A tryptophan stands out on the largely helical, acidic face of the target, a DUF2383 domain-containing protein from Fibrobacter sp. The binder is a helical minibinder of 91 residues. None of the designs has been made or assayed, and all structures and binding effects are computed.

Target sequence: MNNQEIAESLMELVKLFSDTAWNYERALDQIQDEDLRLELSELHNEHIGNMENLNSYIRQLGEKTPAYEFSGEMSSELKAITSEMPDDEVIRTLRKNEKVINEKLSSVVEDVQIPELTHELEEEIENEKIYIDTLENLM

Starting binder: MAKSIEEAGREALDALARLPDGLNSIEIQAYARRNYGPELAAEIYVAVKDEMRRRLGPEYEEFMEVLKEYYFGDRERSAAEYEYFRRLLAR

Backbone model:
């Protein structure tokens, strides 16, 4: 892959992280349990950091980073949190979306073949496993 | 002399409410990361939302619906209501 193709793959990941971060916002706005809100705020913070790390790499490849604006459409691979969901369904939905992100990370790692980026993405795959486990423990 | 998380949340909300689009969760979290560090950002974010609830009282639930519409729905339809709440939150 050339730098532009790599950057485009990273931008797809940024879109998934951004969509998931917006889902955490929806969850945080409707869940009332204070301990649960703090845990979800930690996960939200992690996804903001992940987007910043990927955007740093996109810039190193010489490409412009995407804006952090909700475009009106969630990625078809992810499920949006709705106001009617009970808290346990919200948590299950967030966990399912993290599994989708983890699968996409694994696919990008296989394609990228740049050692420093591969190491960063593999670290993120391990982080995703931690997020999935955290969400499972909140159920 | 350390500033409490609650005091930091109030100061952050004051700053964010002066921005035209500072009240969405991504901007709140980013502000908290920049000004208080990534280690405190999650707690500062919760403190900001708690302060919004304190300032708005019963109107907080209406504000959350306005936020959803402004950032995830029809921005133009909700802009006047968003501006009303932003001004209430600004000091």
């Amino acid at each position: 892959m050339n730098n532009q193709e790599i950057a485009e793959s990273l931008m797809e990941l940024v879109k998934l992280f951004s969509d998931t971060a917006w889902n955490y916002e929806r969850a945080l706005d409707q869940i009332q349990d204070e301990d649960l809100r703090l845990e979800l705020s930690e996960l939200h913070n992690e996804h903001i950091g992940n987007m910043e790390n990927l955007n740093s790499y996109i810039r190193q490849l010489g490409e412009k980073t995407p804006a952090y604006e909700f475009s009106g459409e969630m990625s078809s691979e992810l499920k949006a949190i709705t106001s009617e969901m009970p808290d346990d369904e919200v948590i299950r939905t967030l966990r399912k979306n993290e599994k989708v992100i983890n699968e996409k990370l694994s696919s990008v790692v296989e394609d990228v073949q740049i050692p420093e980026l591969t190491h960063e993405l593999e670290e993120e795959i391990e982080n995703e496993k931690i997020y999935i486990d955290t969400l499972e423990n909140l159920m | 002399m350390a500033k409490s998380i609650e005091e930091a949340g109030r100061e952050a909300l004051d700053a964010l409410a002066r921005l035209p689009d500072g009240l969405n969760s991504i901007e709140i979290q980013a502000y908290a990361r920049r000004n208080y560090g990534p280690e405190l950002a999650a707690e500062i974010y919760v403190a900001v939302k708690d302060e919004m609830r304190r300032r708005l009282g019963p109107e907080y639930e209406e504000f959350m619906e306005v936020l959803k519409e402004y950032y995830f729905g029809d921005r133009e339809r909700s802009a006047a209501e968003y501006e009303y709440f932003r001004r209430l939150l600004a000091r």

In the starting model, binder helix 2 lies against target Glu25, His44, Asn45 and Ile48, helix 3 meets target Leu28, Arg37 and Ser41, and helix 4 reaches target Trp22. Each mutant is made from, and compared with, the best design so far, called the parent.

## Q29A

Q29A leaves the binder weaker in the prediction. Gln29, in binder helix 2, hydrogen-bonds to target His44 and the Ser41 backbone and rests against His44, Asn45 and Ile48. The alanine mutant cannot be placed reliably, which suggests that a methyl group is too short to fill this space.

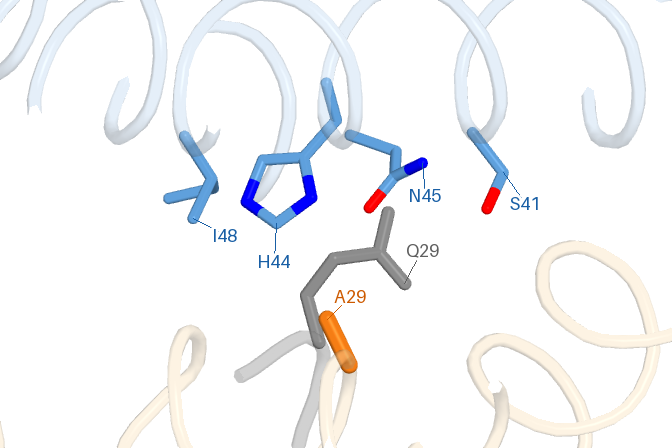
Q29A beside target Ser41, His44, Asn45 and Ile48, with the old side chain gray, the new one orange and target residues blue. Here and below, any dashes link polar atoms that lie close in one sampled model; the discussion ignores those that don't recur across predictions.

## Q29M

Introducing Q29M greatly raises predicted binding. Methionine gives up the glutamine's hydrogen bonds but still lies against target His44, Asn45 and Ile48, and binder Ile26 gains contact with target Ser18. A long, flexible, nonpolar side chain probably fills the space without the cost of stripping water from an amide. This mutant becomes the parent.

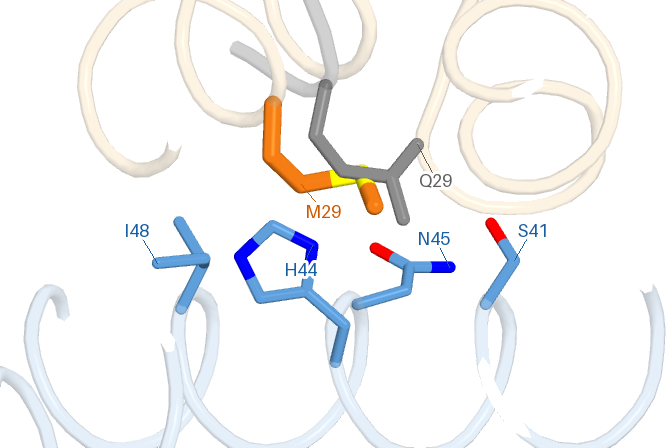
Q29M with target Ser41, His44, Asn45 and Ile48.

## A42Y and F72Q

Together, A42Y and F72Q appear highly unfavorable to predicted binding. In the parent, Ala42 of helix 3 sits against target Ser41 and Glu42, its backbone hydrogen-bonded to Ser41, while Phe72 of helix 4 touches target Trp22 and Met74. The mutant has no dependable binding mode. Crowding by tyrosine or loss of the phenyl ring could be responsible.

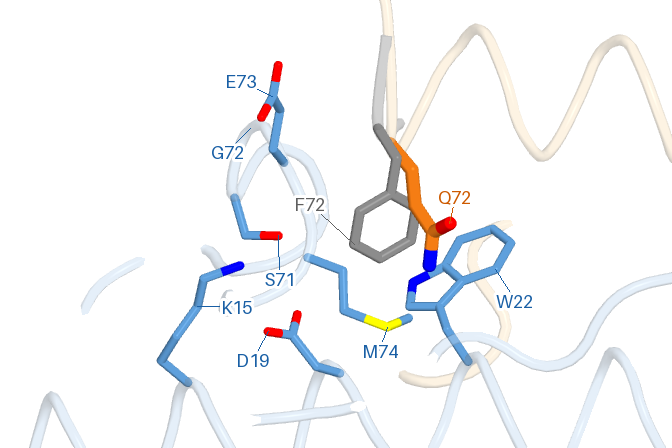
F72Q, overlaid on the parent's pose, near target Asp19, Trp22 and Met74.

## V46S

The V46S mutant is predicted to be a much weaker binder than the parent. Val46, in binder helix 3, only grazes target Arg37 and Ser41, yet with serine the model finds no settled position for the binder. Such light contacts do not explain the loss; valine may support the binder's own packing.

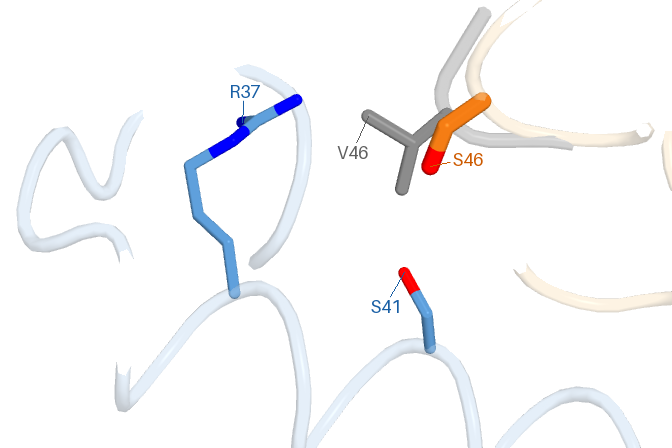
V46S with target Arg37 and Ser41.

## D21K and E65R

Modelling places D21K with E65R far below the parent. Neither original residue contacts the target consistently. Lys21, in a binder loop, forms a salt bridge with target Glu69, while Arg65 in helix 4 finds no lasting partner. Binder Ser25 gains a hydrogen bond to target Glu25, and binder Arg75 engages target Glu69 and the Phe70 backbone. These gains leave the decline unexplained.

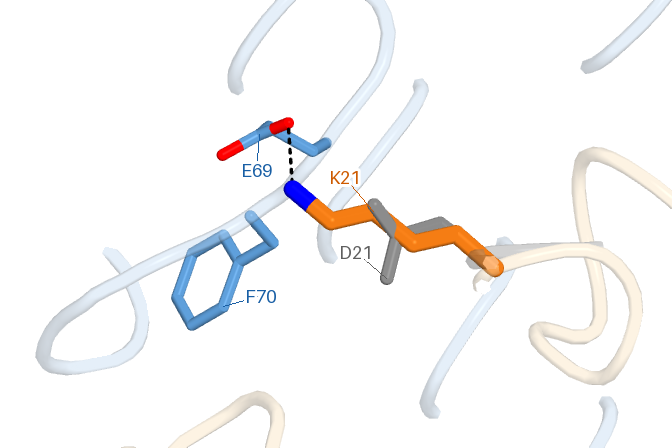
D21K with target Glu69 and Phe70.

## S25I and E43R

Relative to the parent, S25I with E43R makes the predicted interaction stronger. In binder helix 2, Ser25 touches only target Glu25, whereas isoleucine also reaches Ala21, Trp22 and His44. In helix 3, Glu43 merely brushes target Leu38, whereas arginine lies against it. Both added nonpolar contact and positive charge near an acidic surface could help, and this mutant cannot separate them. It becomes the parent.

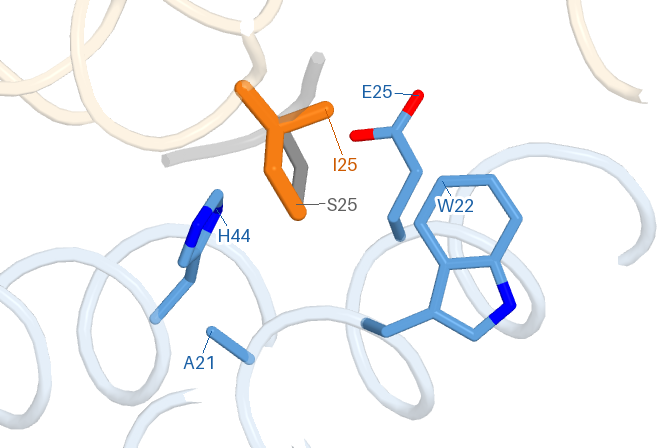
S25I with target Ala21, Trp22, Glu25 and His44.

## K68W

K68W leaves the binder much weaker in the model. Lys68 of binder helix 4 rests against target Trp22. Tryptophan also reaches target Ala21, Glu25 and Ile48, but the binder shifts, and its Ile25 leaves target Ala21, Trp22 and Glu25 for Ile48. The bulky ring seems to take over space that helix 2 occupied.

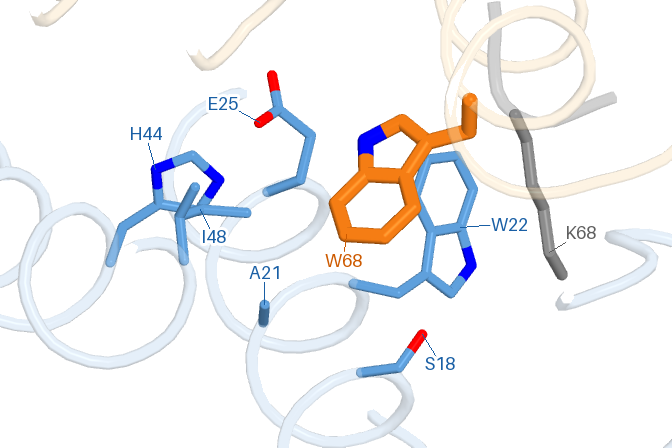
K68W near target Ala21, Trp22, Glu25 and Ile48, with the parent overlaid on the new pose.

## I26Y and F72L

Introducing I26Y and F72L lowers predicted binding. Ile26, in binder helix 2, contacts target Ile48, Met51 and Tyr68, and tyrosine loses Met51. Leu72 keeps the phenylalanine's contact with target Trp22 and its backbone hydrogen bond to Gly72, but loses Asp19. Binder Asp50 and Lys68 also come close to like charges, target Glu34 and Arg26 respectively. Poorer packing and repulsion may both contribute.

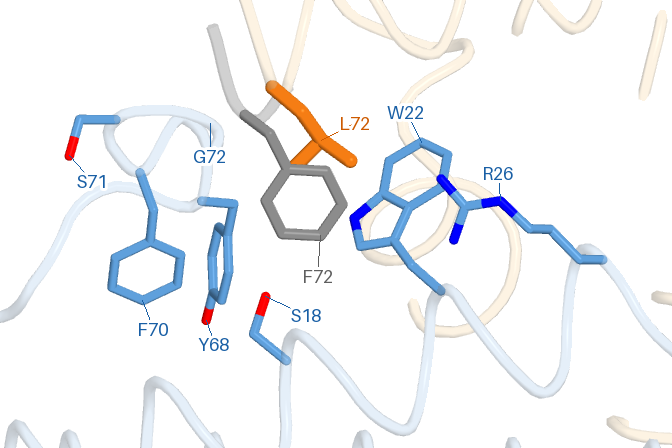
F72L with target Trp22, Phe70 and Gly72.

## E39N and D50V

The combination of E39N and D50V seems very unfavorable to computed binding. Glu39, in a binder loop, scarcely meets target Glu42, while Asp50 in helix 3 forms a salt bridge with target Arg37. The mutant's placement is uncertain. Valine cannot pair with arginine, which is a plausible cause, although neither change is examined alone.

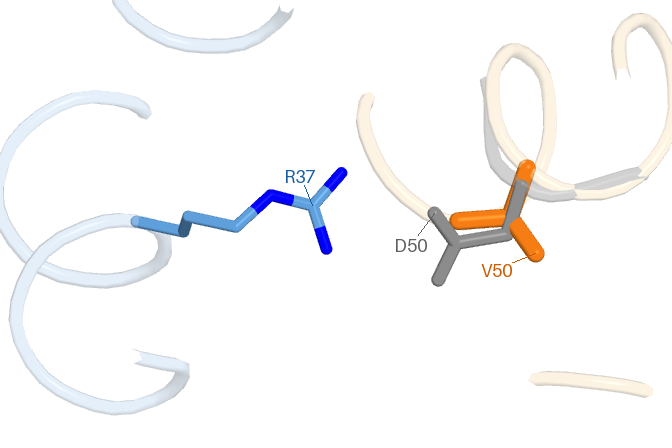
D50V, overlaid on the parent's pose, with target Arg37.

## E61T and K68E

The mutant carrying E61T and K68E is expected to bind far more weakly than the parent, and no reliable complex emerges. Both positions lie in binder helix 4. Threonine cannot maintain the salt bridge from Glu61 to target Arg26. Glutamate replaces the lysine that lies against target Trp22, adding negative charge near target Glu25 and Asp29, where it may be repelled.

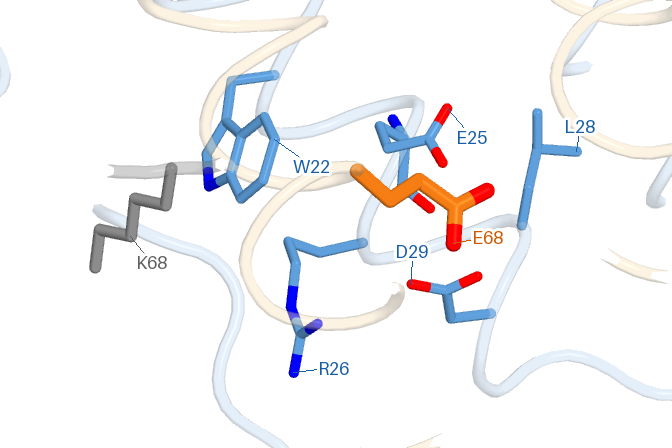
K68E, overlaid on the parent's pose, near target Trp22, Glu25 and Asp29.

## A42V

The computed ranking puts A42V well below the parent. Valine keeps the alanine's contacts with target Ser41 and Glu42 and adds Asn45, but loses the backbone hydrogen bond to Ser41. Binder Ile25, Ile26 and Tyr45 lose target Ala21, Met51 and Leu28, respectively. The helices appear to approach too closely here to accept a branched side chain.

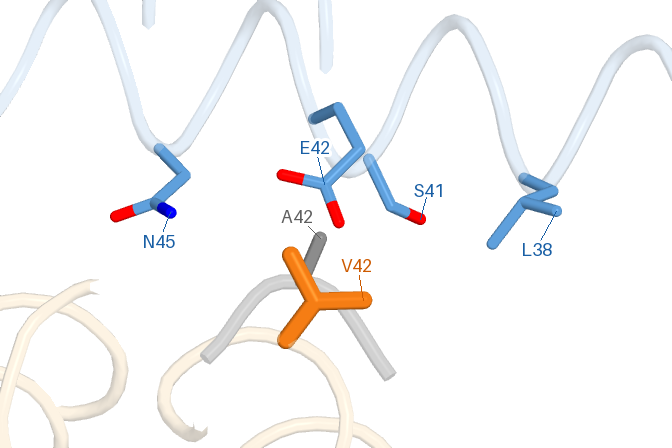
A42V with target Ser41, Glu42 and Asn45.

## M29Q and K68R

Compared with the parent, M29Q with K68R makes the predicted interaction much weaker. The restored glutamine touches target Asn45 but lacks the methionine's contacts with His44 and Ile48, and binder Arg33 loses a hydrogen bond to Asn45. Arg68 stays against target Trp22 and adds a hydrogen bond to the target's Gly72 backbone. The decline fits the earlier preference for methionine, though arginine may share in it.

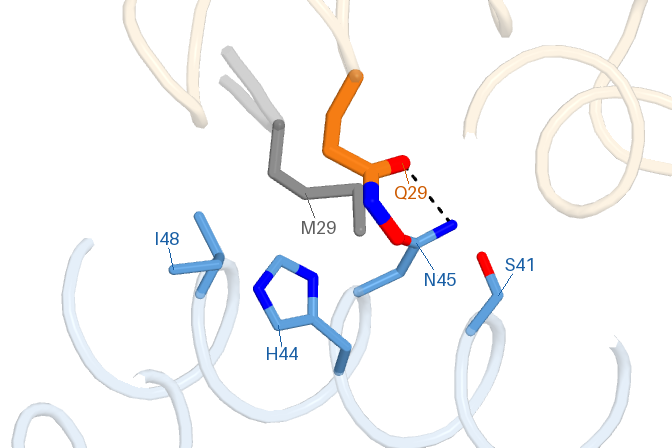
M29Q with target His44, Asn45 and Ile48.

## R33K and F72Y

R33K and F72Y leave a binder predicted to be far weaker. Arg33, in binder helix 2, hydrogen-bonds to the side chain and backbone of target Asn45, lies against Ile48 and forms a salt bridge with Glu52. Lysine retains only a hydrogen bond to Asn45, suggesting that charge alone cannot replace the broad guanidinium group. Tyr72 may also contribute: it keeps target Trp22 but trades Asp19 and the Gly72 backbone bond for Tyr68 and Phe70.

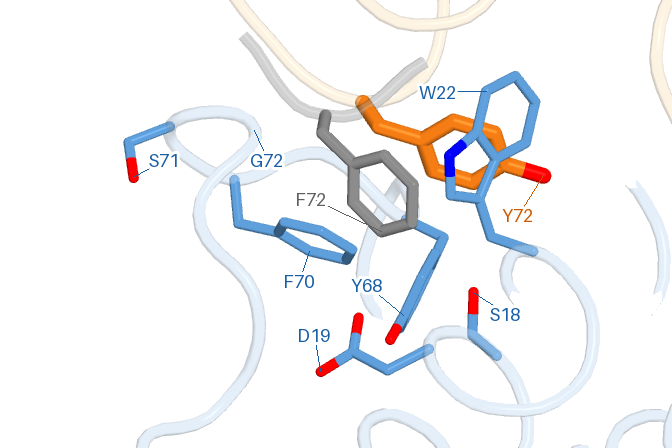
F72Y with target Asp19, Trp22, Tyr68, Phe70 and Gly72.

## I25G

Introducing I25G leaves predicted binding essentially intact, and the parent is retained. The isoleucine's contacts with target Ala21, Trp22, Glu25 and His44 give way to a backbone hydrogen bond to Glu25. Binder Tyr45, Lys49 and Tyr60 also lose interactions with target Glu25, Leu28 and Asp29, respectively. The isoleucine thus seems dispensable, hinting that E43R mattered more in the earlier pair.

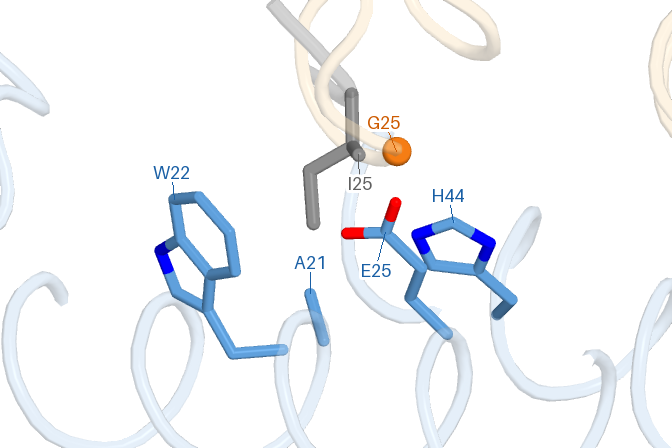
I25G with target Ala21, Trp22, Glu25 and His44.

## R43S

R43S appears strongly unfavorable to modelled binding. Binder Arg43 lies against target Leu38, and with serine the binder has no well-defined position. Glutamate was accommodated here in earlier parents, so side-chain length may matter, with arginine's positive charge perhaps an added advantage.

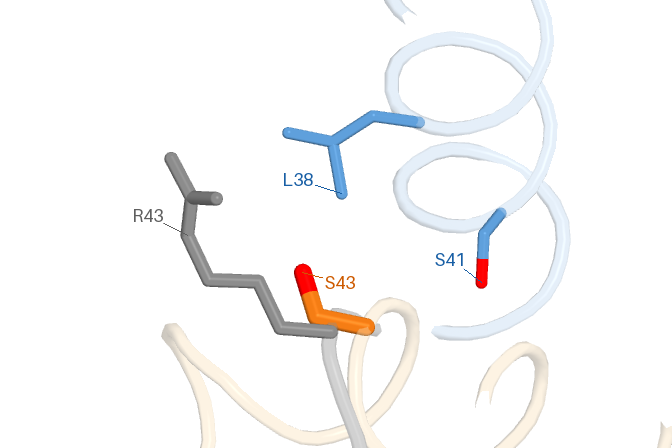
R43S, overlaid on the parent's pose, with target Leu38 and Ser41.

## K68Y and Y71E

The mutant combining K68Y and Y71E is predicted to be by far the weaker binder, and its pose is unresolved. In the parent's helix 4, Lys68 contacts target Trp22 and Tyr71 hydrogen-bonds to target Ser18. A ring at position 68 may again intrude, while Glu71 may be repelled by the acidic surface.

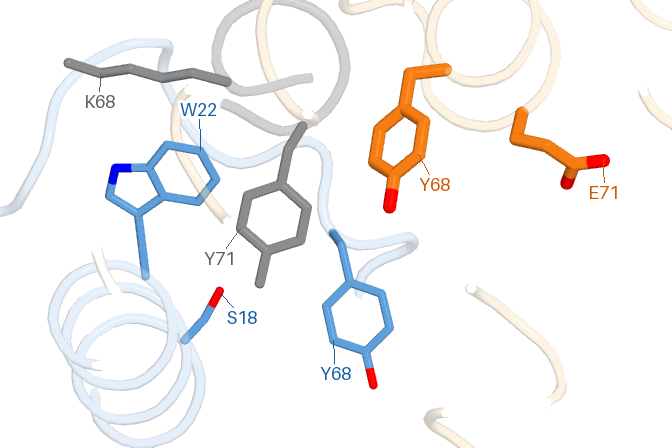
K68Y and Y71E, overlaid on the parent's pose, with target Ser18, Trp22 and Tyr68.

## A42I

Prediction places A42I far below the parent. Isoleucine replaces the alanine that nestles against target Ser41 and Glu42, and no credible complex results. Together with the valine and tyrosine mutants, this suggests that binder position 42 has little room beyond a methyl group.

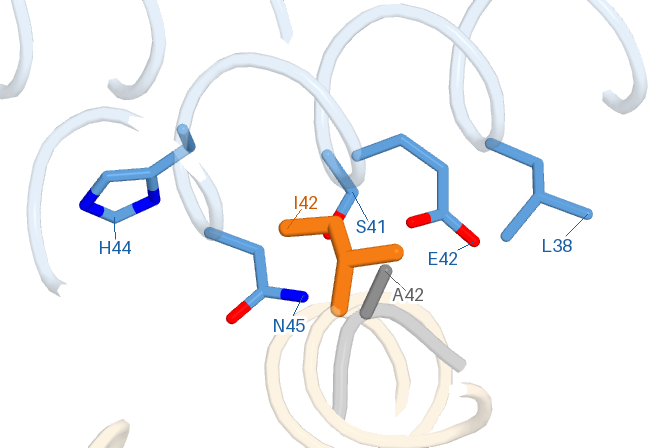
A42I, overlaid on the parent's pose, near target Ser41, Glu42 and Asn45.

## E27M and Y45S

Relative to the parent, E27M with Y45S makes the computed interaction much weaker. Met27, in binder helix 2, settles against target Tyr68, which glutamate only skims. Tyr45, in helix 3, hydrogen-bonds to target Glu25 and contacts Leu28 and His44, whereas serine just reaches Ser41. Binder Lys49 also loses target Leu28. The gap left by the ring is the likelier cause, though it is not isolated.

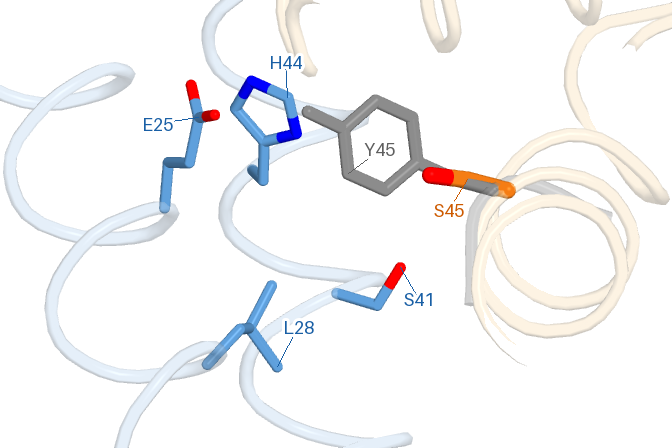
Y45S with target Glu25, Leu28, Ser41 and His44.

## E27L and F72S

E27L and F72S leave the binder about equally good in the prediction, so the parent stays. Leu27 makes fuller contact with target Tyr68 than glutamate does. Ser72 loses target Asp19, Trp22 and the Gly72 backbone bond, and remains only marginally in touch with Phe70 and Gly72. Either the phenylalanine contributes little or the leucine offsets its loss.

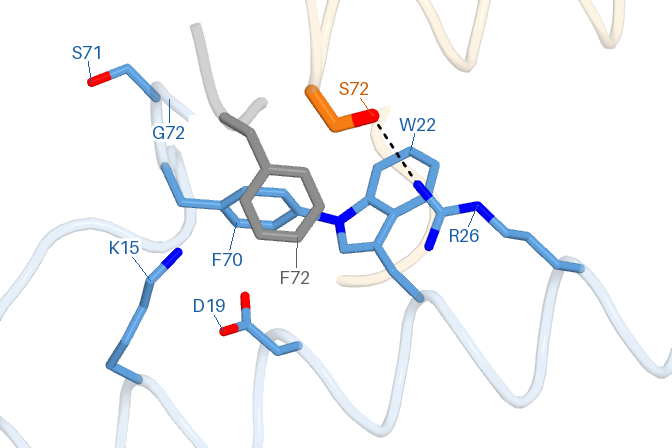
F72S with target Asp19, Trp22, Phe70 and Gly72.

## Final design

The best design carries S25I, Q29M and E43R. It is predicted to bind far better than the starting binder, and its interface is modelled with confidence.

Final binder: MAKSIEEAGREALDALARLPDGLNIIEIMAYARRNYGPELAARIYVAVKDEMRRRLGPEYEEFMEVLKEYYFGDRERSAAEYEYFRRLLAR

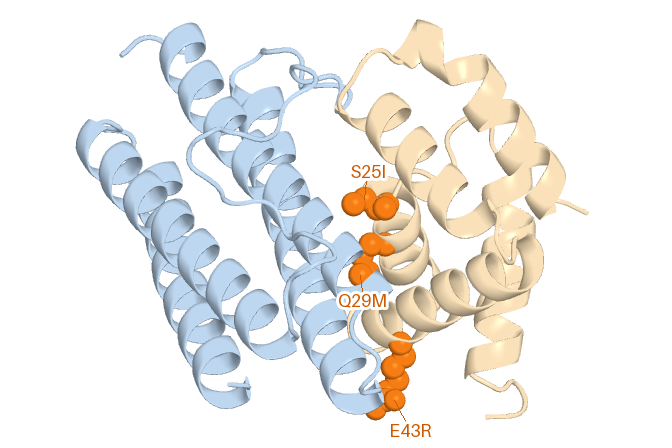
The final complex, with the target pale blue, the binder pale orange and the side chains that differ from the start as orange spheres.

## What the target wants

Single changes give the clearest guidance. The predictions favor methionine at binder position 29, against target His44, Asn45 and Ile48. They also favor a small alanine at 42 against target Ser41, valine over serine at 46, a long arginine at 43 against target Leu38, and a slender lysine at 68 beside target Trp22.

Paired changes support, less directly, binder Ile26 against target Ile48 and Met51, binder Tyr45 against target Leu28 and His44, and binder Tyr71 at target Ser18. They likewise support salt bridges from binder Arg33, Asp50 and Glu61 to target Glu52, Arg37 and Arg26, respectively. Binder position 25 accepts glycine, and 72 accepts serine, at least alongside Leu27.

The predictions disfavor larger side chains at binder position 42, aromatic rings at 68, and short side chains at 29, 43 and probably 45. Extra contacts or salt bridges alone do not ensure better predicted binding, and added bulk is best avoided where it would disturb the close fit of the helices.